The target is an N-acetylmuramoyl-L-alanine amidase, from a family of enzymes that cleave bacterial cell wall peptidoglycan. Its binding site here is made mostly of loops, with short stretches of helix and strand, and faces a 70-residue minibinder.

Target sequence: MPPLNLVLAPLPYEARLQARDPATIDLIVIHCTELPDLATAREYGERVLYPQSGTGNSGHYYIDRDGSVSRYVAPERIAHHTRGYNERSIGIELVNTGRYPNWLDSRHQAMDEAYTPAQIEALQALLAALRAQLPSLRLIAGHEDLDTTQVEASDDPTRQVRRKLDPGPRFPWPQVLDACGLQRLP

Starting binder: MVLAEVPPDPAILRRILRAFGLSAEAIDFAIRFLTRGVTYFFVPTREDGDPDYVIAFDDEKGTYRLTKLN

This is the structural model for those sequences.
């Protein structure tokens, strides 16, 4: 396994996120950004959305198409990435277009972009490092496994599409699960 | 469900987004994307990572639609 090259790139509001005991972290949630590139994902993640708390939405780690890994939020902070699961989980975002820019169009749900070999190799190295760092870590899921909500399609109100579909059908679950030592939810 | 059709006027869009409780920084970000070719903006109203509304541009009418995501 090649060594992990991690770039620390804290979000401007990282210190305002709620703290947690790392021993409470038992879950990895795999996302794709559904955005065109890392720079766009950074712009979305660093925006303060909520004026009372001074925070926004992001994962903890971002993996670009070349396999570079950035940490935006340290594990001891609760990032806002998956409704109902944030307090117990680490969010890992792989850069991938997903359904961008037609997220809710019923005709554009295929999510056809493959994940690069470099991204998957980097993900495997990151998971190994996180397992060594977080002894309570046992579980892994896709965001789509945890949010099955359907919403009206933007192009046809008689059709429904998934609110969240990441990491999508091109994510190589068999390859990732074989080596990671984590059990996939559900 | 479409809640409103809105003229493509940045001042009106800012007023709507402010009513959702978004910060001024988030509103500036949303307006920039909505006017530069990205026709959807997901509006998060809870501090948990997932959106509850979307604002989308309707090319045929030349207006924005505000839609509730169930």
């Amino acid at each position: 396994m090649p060594p992990l090259n991690l770039v620390l790139a804290p979000l401007p509001y990282e210190a305002r996120l709620q703290a947690r005991d790392p021993a409470t972290i038992d879950l990895i949630v795999i996302h794709c950004t559904e955005l065109p590139d890392l720079a766009t994902a950074r712009e979305y993640g660093e925006r303060v959305l909520y004026p009372q708390s001074g925070t926004g939405n992001s994962g903890h780690y971002y993996i670009d198409r070349d396999g570079s890994v950035s940490r935006y939020v340290a594990p001891e902070r609760i990032a806002h990435h998956t409704r109902g699961y944030n307090e117990r989980s680490i969010g890992i975002e792989l850069v991938n277009t997903g359904r961008y820019p037609n997220w809710l169009d019923s005709r554009h749900q295929a999510m056809d972009e493959a994940y690069t070999p470099a991204q998957i190799e980097a993900l495997q190295a990151l998971l190994a490092a996180l397992r060594a760092q977080l002894p309570s870590l046992r579980l892994i899921a896709g965001h789509e496994d945890l949010d099955t909500t359907q919403v009206e399609a933007s192009d046809d109100p008689t059709r429904q599409v998934r609110r969240k579909l990441d990491p999508g059908p091109r994510f190589p679950w068999p390859q990732v699960l074989d080596a990671c030592g984590l059990q996939r939810l559900p | 469900m479409v809640l409103a059709e809105v003229p493509p006027d940045p001042a009106i869009l800012r007023r709507i987004l402010r009513a959702f409780g978004l910060s001024a920084e988030a509103i500036d970000f949303a307006i920039r994307f909505l006017t530069r070719g990205v026709t959807y903006f997901f509006v998060p109203t809870r501090e948990d990572g997932d959106p509850d509304y979307v604002i989308a541009f309707d090319d045929e009418k030349g207006t924005y639609r505000l839609t509730k995501l169930n």

Every structure and outcome below is a computed prediction, untested by experiment. Each design changes the binder and is compared with the parent sequence, the best one so far.

Q: Is Thr39→Glu predicted to make this binder stickier to the target?

A: No, far less sticky, and no reliable bound structure emerges. The binder's Thr39 sits in a loop and has no steady target contact, so lost contacts do not explain the result. A negative charge may be unwelcome here.

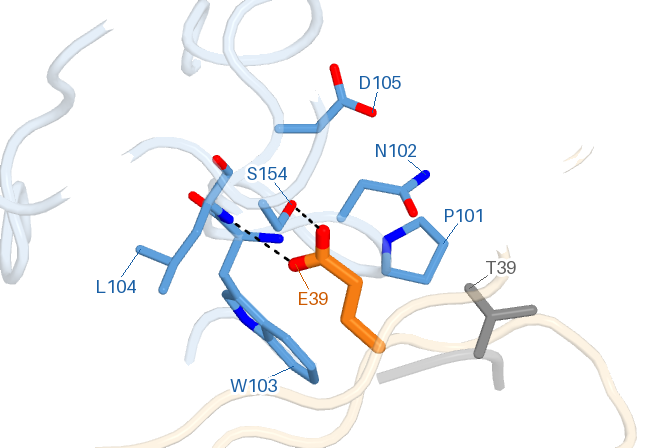
Thr39→Glu near the target's Pro101, Asn102 and Trp103, with the old side chain gray, the new one orange and target residues blue. These views use one predicted model apiece and draw its polar contacts as dashes; the text goes by what most predictions agree on, which may be fewer bonds.

Q: Do Glu25→Arg, Phe33→Tyr, Pro44→Asn and Leu69→Gln improve predicted recognition of the target?

A: No, recognition worsens sharply, and the binder's placement becomes uncertain. In the parent sequence, Glu25 in helix 2 forms a salt bridge with the target's Arg47, which an arginine might repel. The binder's Phe33, Pro44 and Leu69 rest on the target's Tyr44, Tyr50 and Val151, respectively. No single change can be blamed.

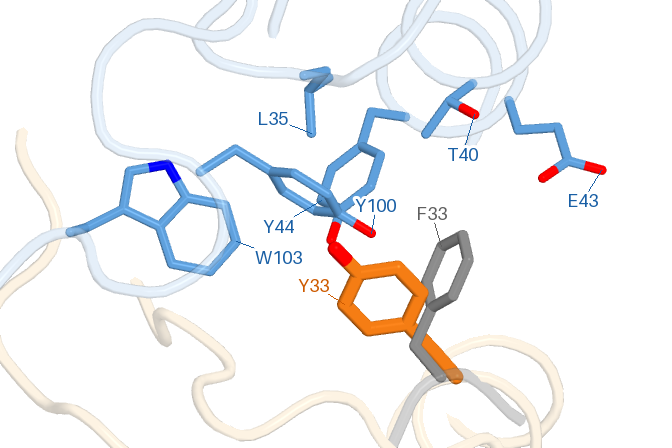
Phe33→Tyr, overlaid on the parent's pose, near the target's Thr40, Glu43 and Tyr44.

Q: Compare the Phe33→Tyr, Tyr40→His and Asp50→Glu design with the parent sequence: which is predicted to bind more tightly?

A: The new design, by a wide margin, and it becomes the parent sequence. The binder's Tyr33 keeps its ring against the target's Tyr44, while its hydroxyl adds a hydrogen bond to the target's Glu43. His40, in strand 1, retains the old contacts with the target's Asn102, Trp103 and Ser154, and now touches Leu104 and hydrogen-bonds to its backbone.

The binder's longer Glu50 gives up a hydrogen bond to the target's Arg83 backbone, but still bonds to His143 and now lies against its salt-bridge partner, Lys164. The binder's Glu25 also picks up the target's Val48. Better polar pairing plausibly helps, though the credit cannot be divided.

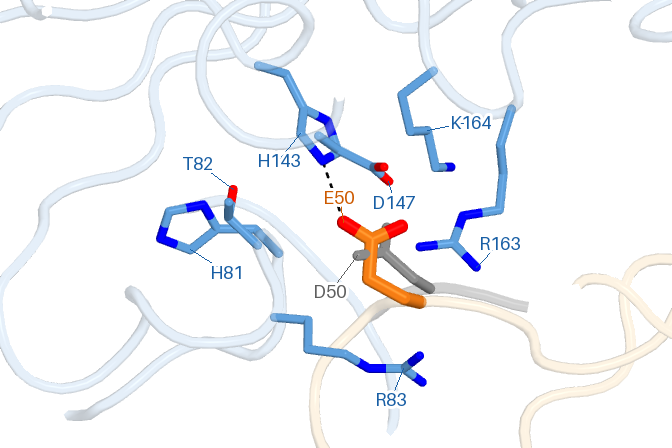
Asp50→Glu among the target's Arg83, His143, Asp147 and Lys164.

Q: If a design with Glu25→Arg, Tyr33→Arg and Glu50→Asp were made, would it be expected to lose grip on the target?

A: Yes, its grip would loosen greatly, with no dependable complex predicted. The binder gives up both the acid paired with the target's Arg47 and the ring on the target's Tyr44. Asp50 was compatible with docking in the starting binder, so the arginines are the likelier cause.

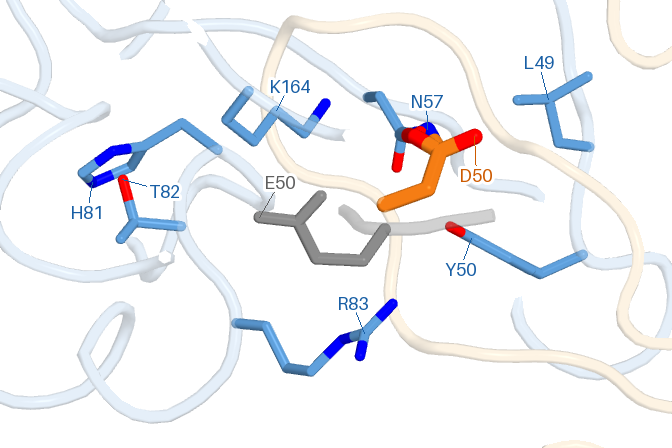
Glu50→Asp near the target's His81, Arg83 and Lys164.

Q: Does Ser23→Glu make the binder stickier in the prediction?

A: Yes, stickier, and the change is carried forward. This loop residue loses its hydrogen bonds to the target's Val48 and Leu49 but stays against Pro51. The binder's Leu22, Ala26 and Tyr33 gain contact with the target's Leu49, Arg47 and Thr40, respectively, while the binder's Glu25 loses some of its own. Helix 2 may be settling differently, but these trades do not clearly explain the gain.

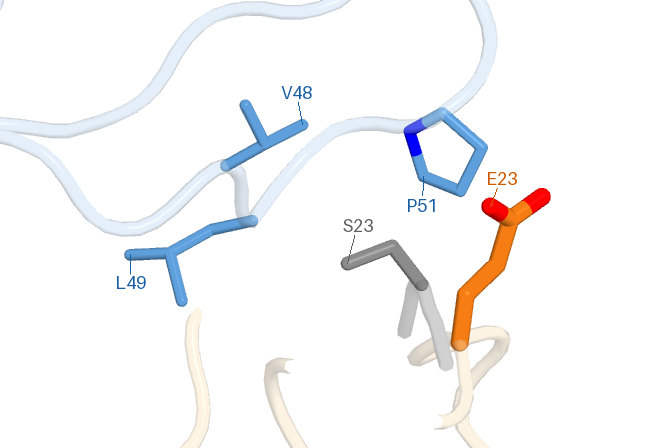
Ser23→Glu beside the target's Val48, Leu49 and Pro51.

Q: Do Met1→Phe, Ala26→Pro, Arg32→Gln and Glu47→Ala confer better predicted recognition?

A: No, recognition is much worse, and the binder finds no convincing position. Proline could distort helix 2 where Ala26 meets the target's Arg47, and alanine cannot make the hydrogen bond from the binder's Glu47 to the target's Ser53. Either might outweigh removing the binder's Arg32 from near a like charge. Its Met1 only grazed the target.

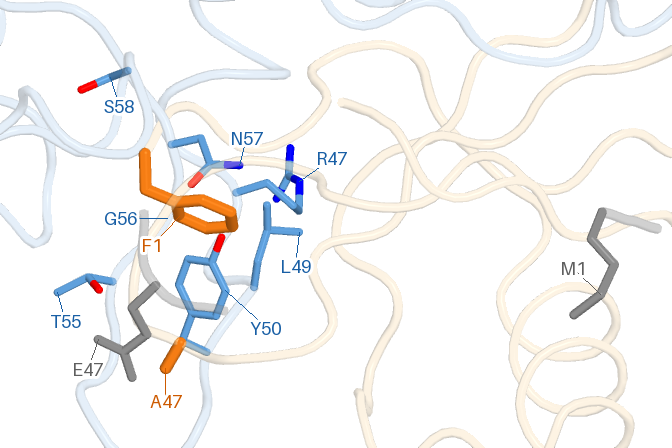
Glu47→Ala and Met1→Phe, overlaid on the parent's pose, with the target's Leu49, Tyr50 and Thr55 among the residues drawn.

Q: Between the parent sequence and a design with Val38→Glu, Phe42→Trp, Arg46→Lys and Glu47→Asp, which binds more tightly in the prediction?

A: The parent sequence, by far; the new design has no trustworthy pose. The binder's Val38 lay against the target's Tyr100, Pro101 and Trp103, a nonpolar patch that probably suits a charge poorly. Trp42 may crowd the target's Trp103 and Leu104, and Asp47 may fall short of the target's Ser53. Lys46 keeps a positive charge in the loop near the target's Arg83.

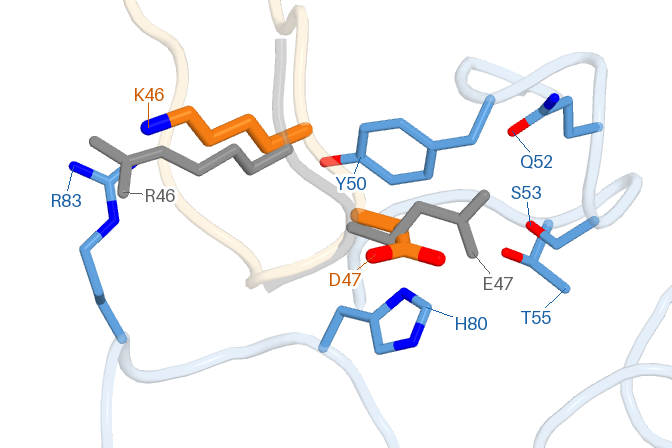
Glu47→Asp and Arg46→Lys near the target's Tyr50, Ser53 and Arg83.

Q: Would Phe29→Leu be expected to cost the binder its grip?

A: Yes, its grip would loosen severely, leaving no credible bound arrangement. From helix 2, the binder's Phe29 spans the target's Glu43, Tyr44 and Arg47. Leucine is also hydrophobic, so this lone change suggests that the ring's broad, flat surface matters.

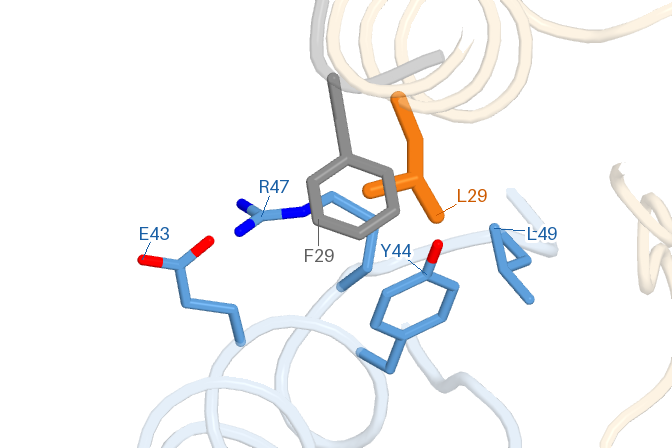
Phe29→Leu, overlaid on the parent's pose, facing the target's Glu43, Tyr44 and Arg47.

Q: Are Gly21→His, Glu23→Val, Pro44→Arg and Asp59→Asn predicted to make the binder stickier?

A: No, much less sticky, and the docking is unresolved. The binder's Pro44 nestled against the target's Leu49 and Tyr50, where a long, charged arginine may fit badly. Its Glu23 touched the target's Pro51, while its Gly21 and Asp59 were at the fringe. Their separate effects are unknown.

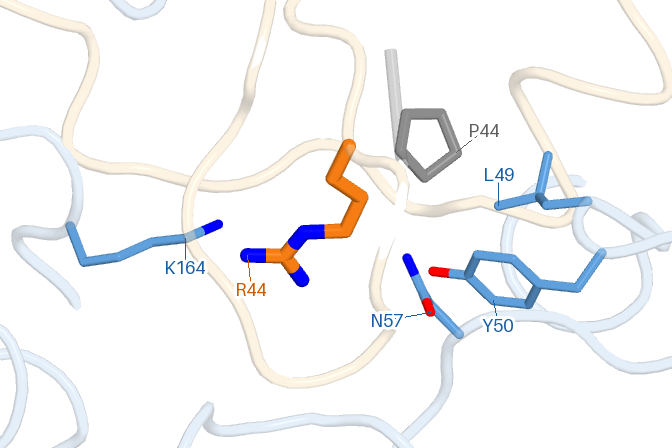
Pro44→Arg, overlaid on the parent's pose, near the target's Leu49 and Tyr50.

Q: Does predicted recognition improve with Phe29→Leu, Val38→Ala, Arg46→Lys and Phe57→Val?

A: No, it worsens greatly, although a complex is still modelled. The binder's Leu29 and Tyr33 both lose the target's Tyr44, and its Ala38 no longer holds the patch around the target's Trp103. Lys46 keeps a backbone hydrogen bond to the target's Tyr50, and position 57 has no steady contact either way. Thinner packing on both patches is a likely cause.

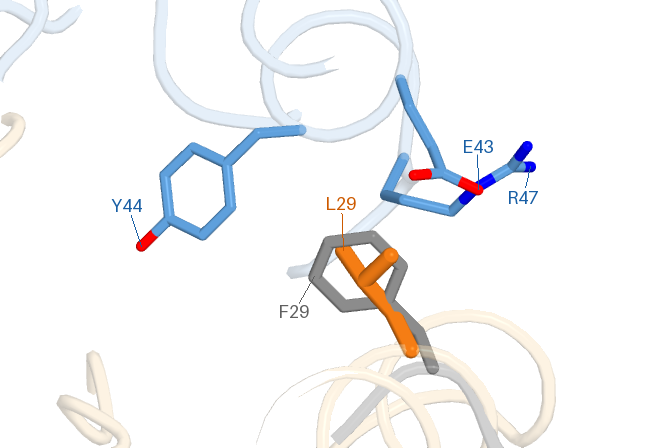
Phe29→Leu beside the target's Glu43, Tyr44 and Arg47.

Q: Set Val2→Gly, Arg46→Glu, Phe57→Val and Asn70→Ser against the parent sequence: which is computed to bind more tightly?

A: The new design, which becomes the parent sequence. The binder's Glu46 keeps the backbone hydrogen bond to the target's Tyr50 and removes a positive charge near the target's Arg83. The other changed positions touch little or nothing. Elsewhere, the binder's Arg36 gains a salt bridge with the target's Glu43 and its Val54 meets the target's Leu104, while its Leu22 and Ala26 lose contact. Reduced repulsion may help, but Arg46→Glu is not tested alone.

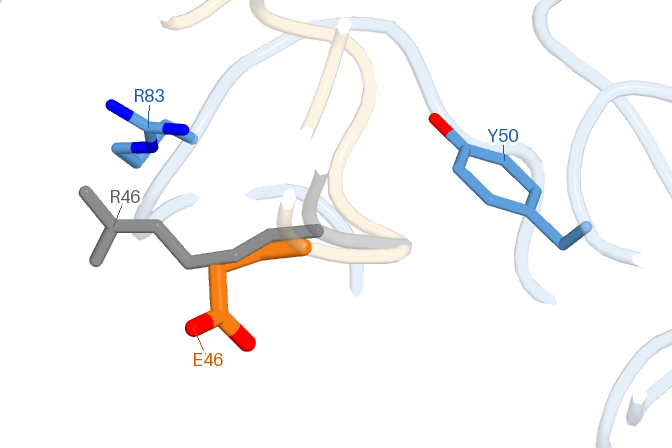
Arg46→Glu near the target's Tyr50 and Arg83.

Q: With Phe29→Leu, Tyr33→Asp and Phe42→Val, would the binder's predicted grip weaken?

A: Yes, drastically, and no clear binding mode remains. The binder loses both rings against the target's Tyr44 and the ring against its Trp103 and Leu104. Asp33 would also offer a like charge to the target's Glu43, in place of a hydrogen bond donor.

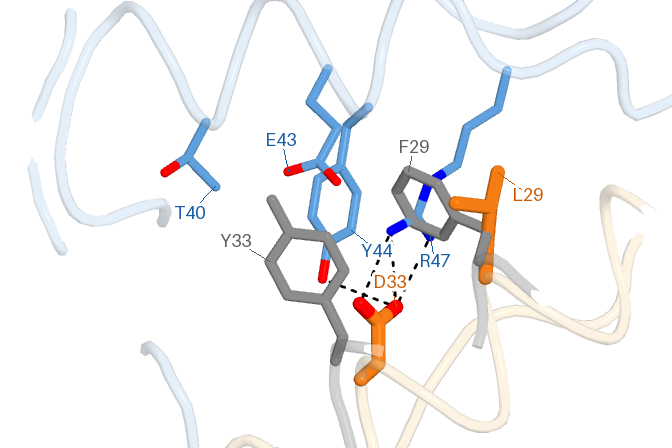
Tyr33→Asp and Phe29→Leu facing the target's Thr40, Glu43, Tyr44 and Arg47.

Q: Do Phe29→Leu, Val38→Ala and Pro51→Ala give a stickier binder in the prediction?

A: No, a far less sticky one. This time the binder's Leu29 keeps the target's Tyr44 but misses Arg47, again suggesting that leucine cannot cover the whole patch. Its Ala38 and Ala51 make no steady contact. Its Arg36 loses the salt bridge and its Glu50 loses hydrogen bonds to the target's Arg83, and new contacts elsewhere apparently do not compensate.

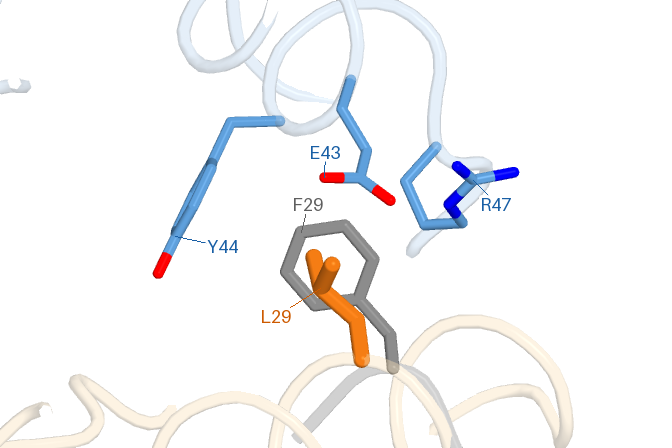
Phe29→Leu with the target's Glu43, Tyr44 and Arg47.

Q: Are Val38→Ile, Phe42→Trp and Glu47→Gln expected to improve recognition?

A: No, recognition falls steeply, and the bound position is in doubt. The binder's Val38 and Phe42 both lean on the target's Trp103, so enlarging them may overfill that space. Gln47 could still hydrogen-bond to the target's Ser53 but lacks the charge. Even these conservative changes are poorly tolerated together.

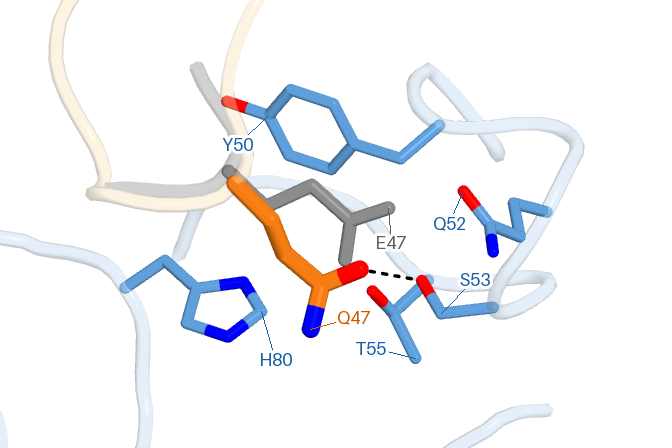
Glu47→Gln near the target's Tyr50, Gln52 and Ser53.

Q: Compare Pro8→Leu with the parent sequence: which is predicted to bind more tightly?

A: Neither; they look equivalent, and the parent sequence stays. Neither side chain at this binder loop position makes steady contact with the target.

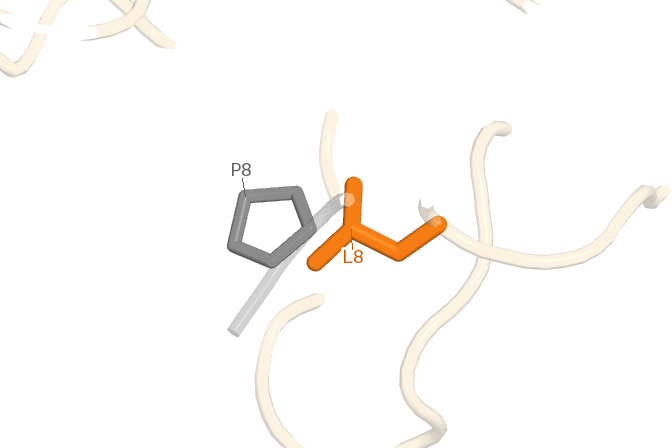
Pro8→Leu, with no target residue close enough to be drawn.

The best design overall carries Val2→Gly, Ser23→Glu, Phe33→Tyr, Tyr40→His, Arg46→Glu, Asp50→Glu, Phe57→Val and Asn70→Ser. It is predicted to bind far better than the starting binder, with a confidently modelled interface.

Final binder: MGLAEVPPDPAILRRILRAFGLEAEAIDFAIRYLTRGVTHFFVPTEEDGEPDYVIAVDDEKGTYRLTKLS

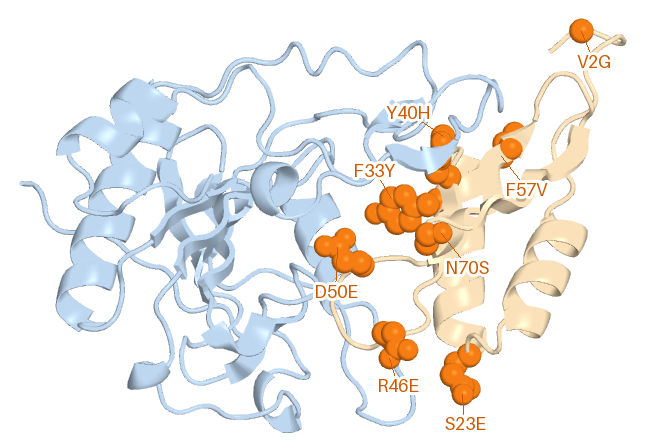
The whole final complex, with the target pale blue, the binder pale orange and side chains that differ from the start as orange spheres.

The predictions favor a binder that covers three regions. Against the target's helix bearing Glu43 and Tyr44, they favor aromatic rings at binder positions 29 and 33, with Tyr33 and Arg36 pairing with that glutamate. Phe29 has the most direct support. Around the target's Trp103 and Leu104, they favor the binder's snug Val38 and Phe42, with Thr39 and His40 supplying hydrogen bonds.

In the third region, the binder's Pro44 and Glu47 rest on the target's Tyr50, and acidic side chains at binder positions 48, 50 and 52 pair with the target's Arg83 and Lys164. Glutamate at binder positions 23 and 46 also accompanies predicted gains.

The changes to avoid are leucine at binder position 29 and glutamate at 39, each costly alone in the predictions. Combined changes argue more tentatively against losing the ring at 33, resizing 38 or 42, replacing Pro44 or Glu47, or placing arginine at 25.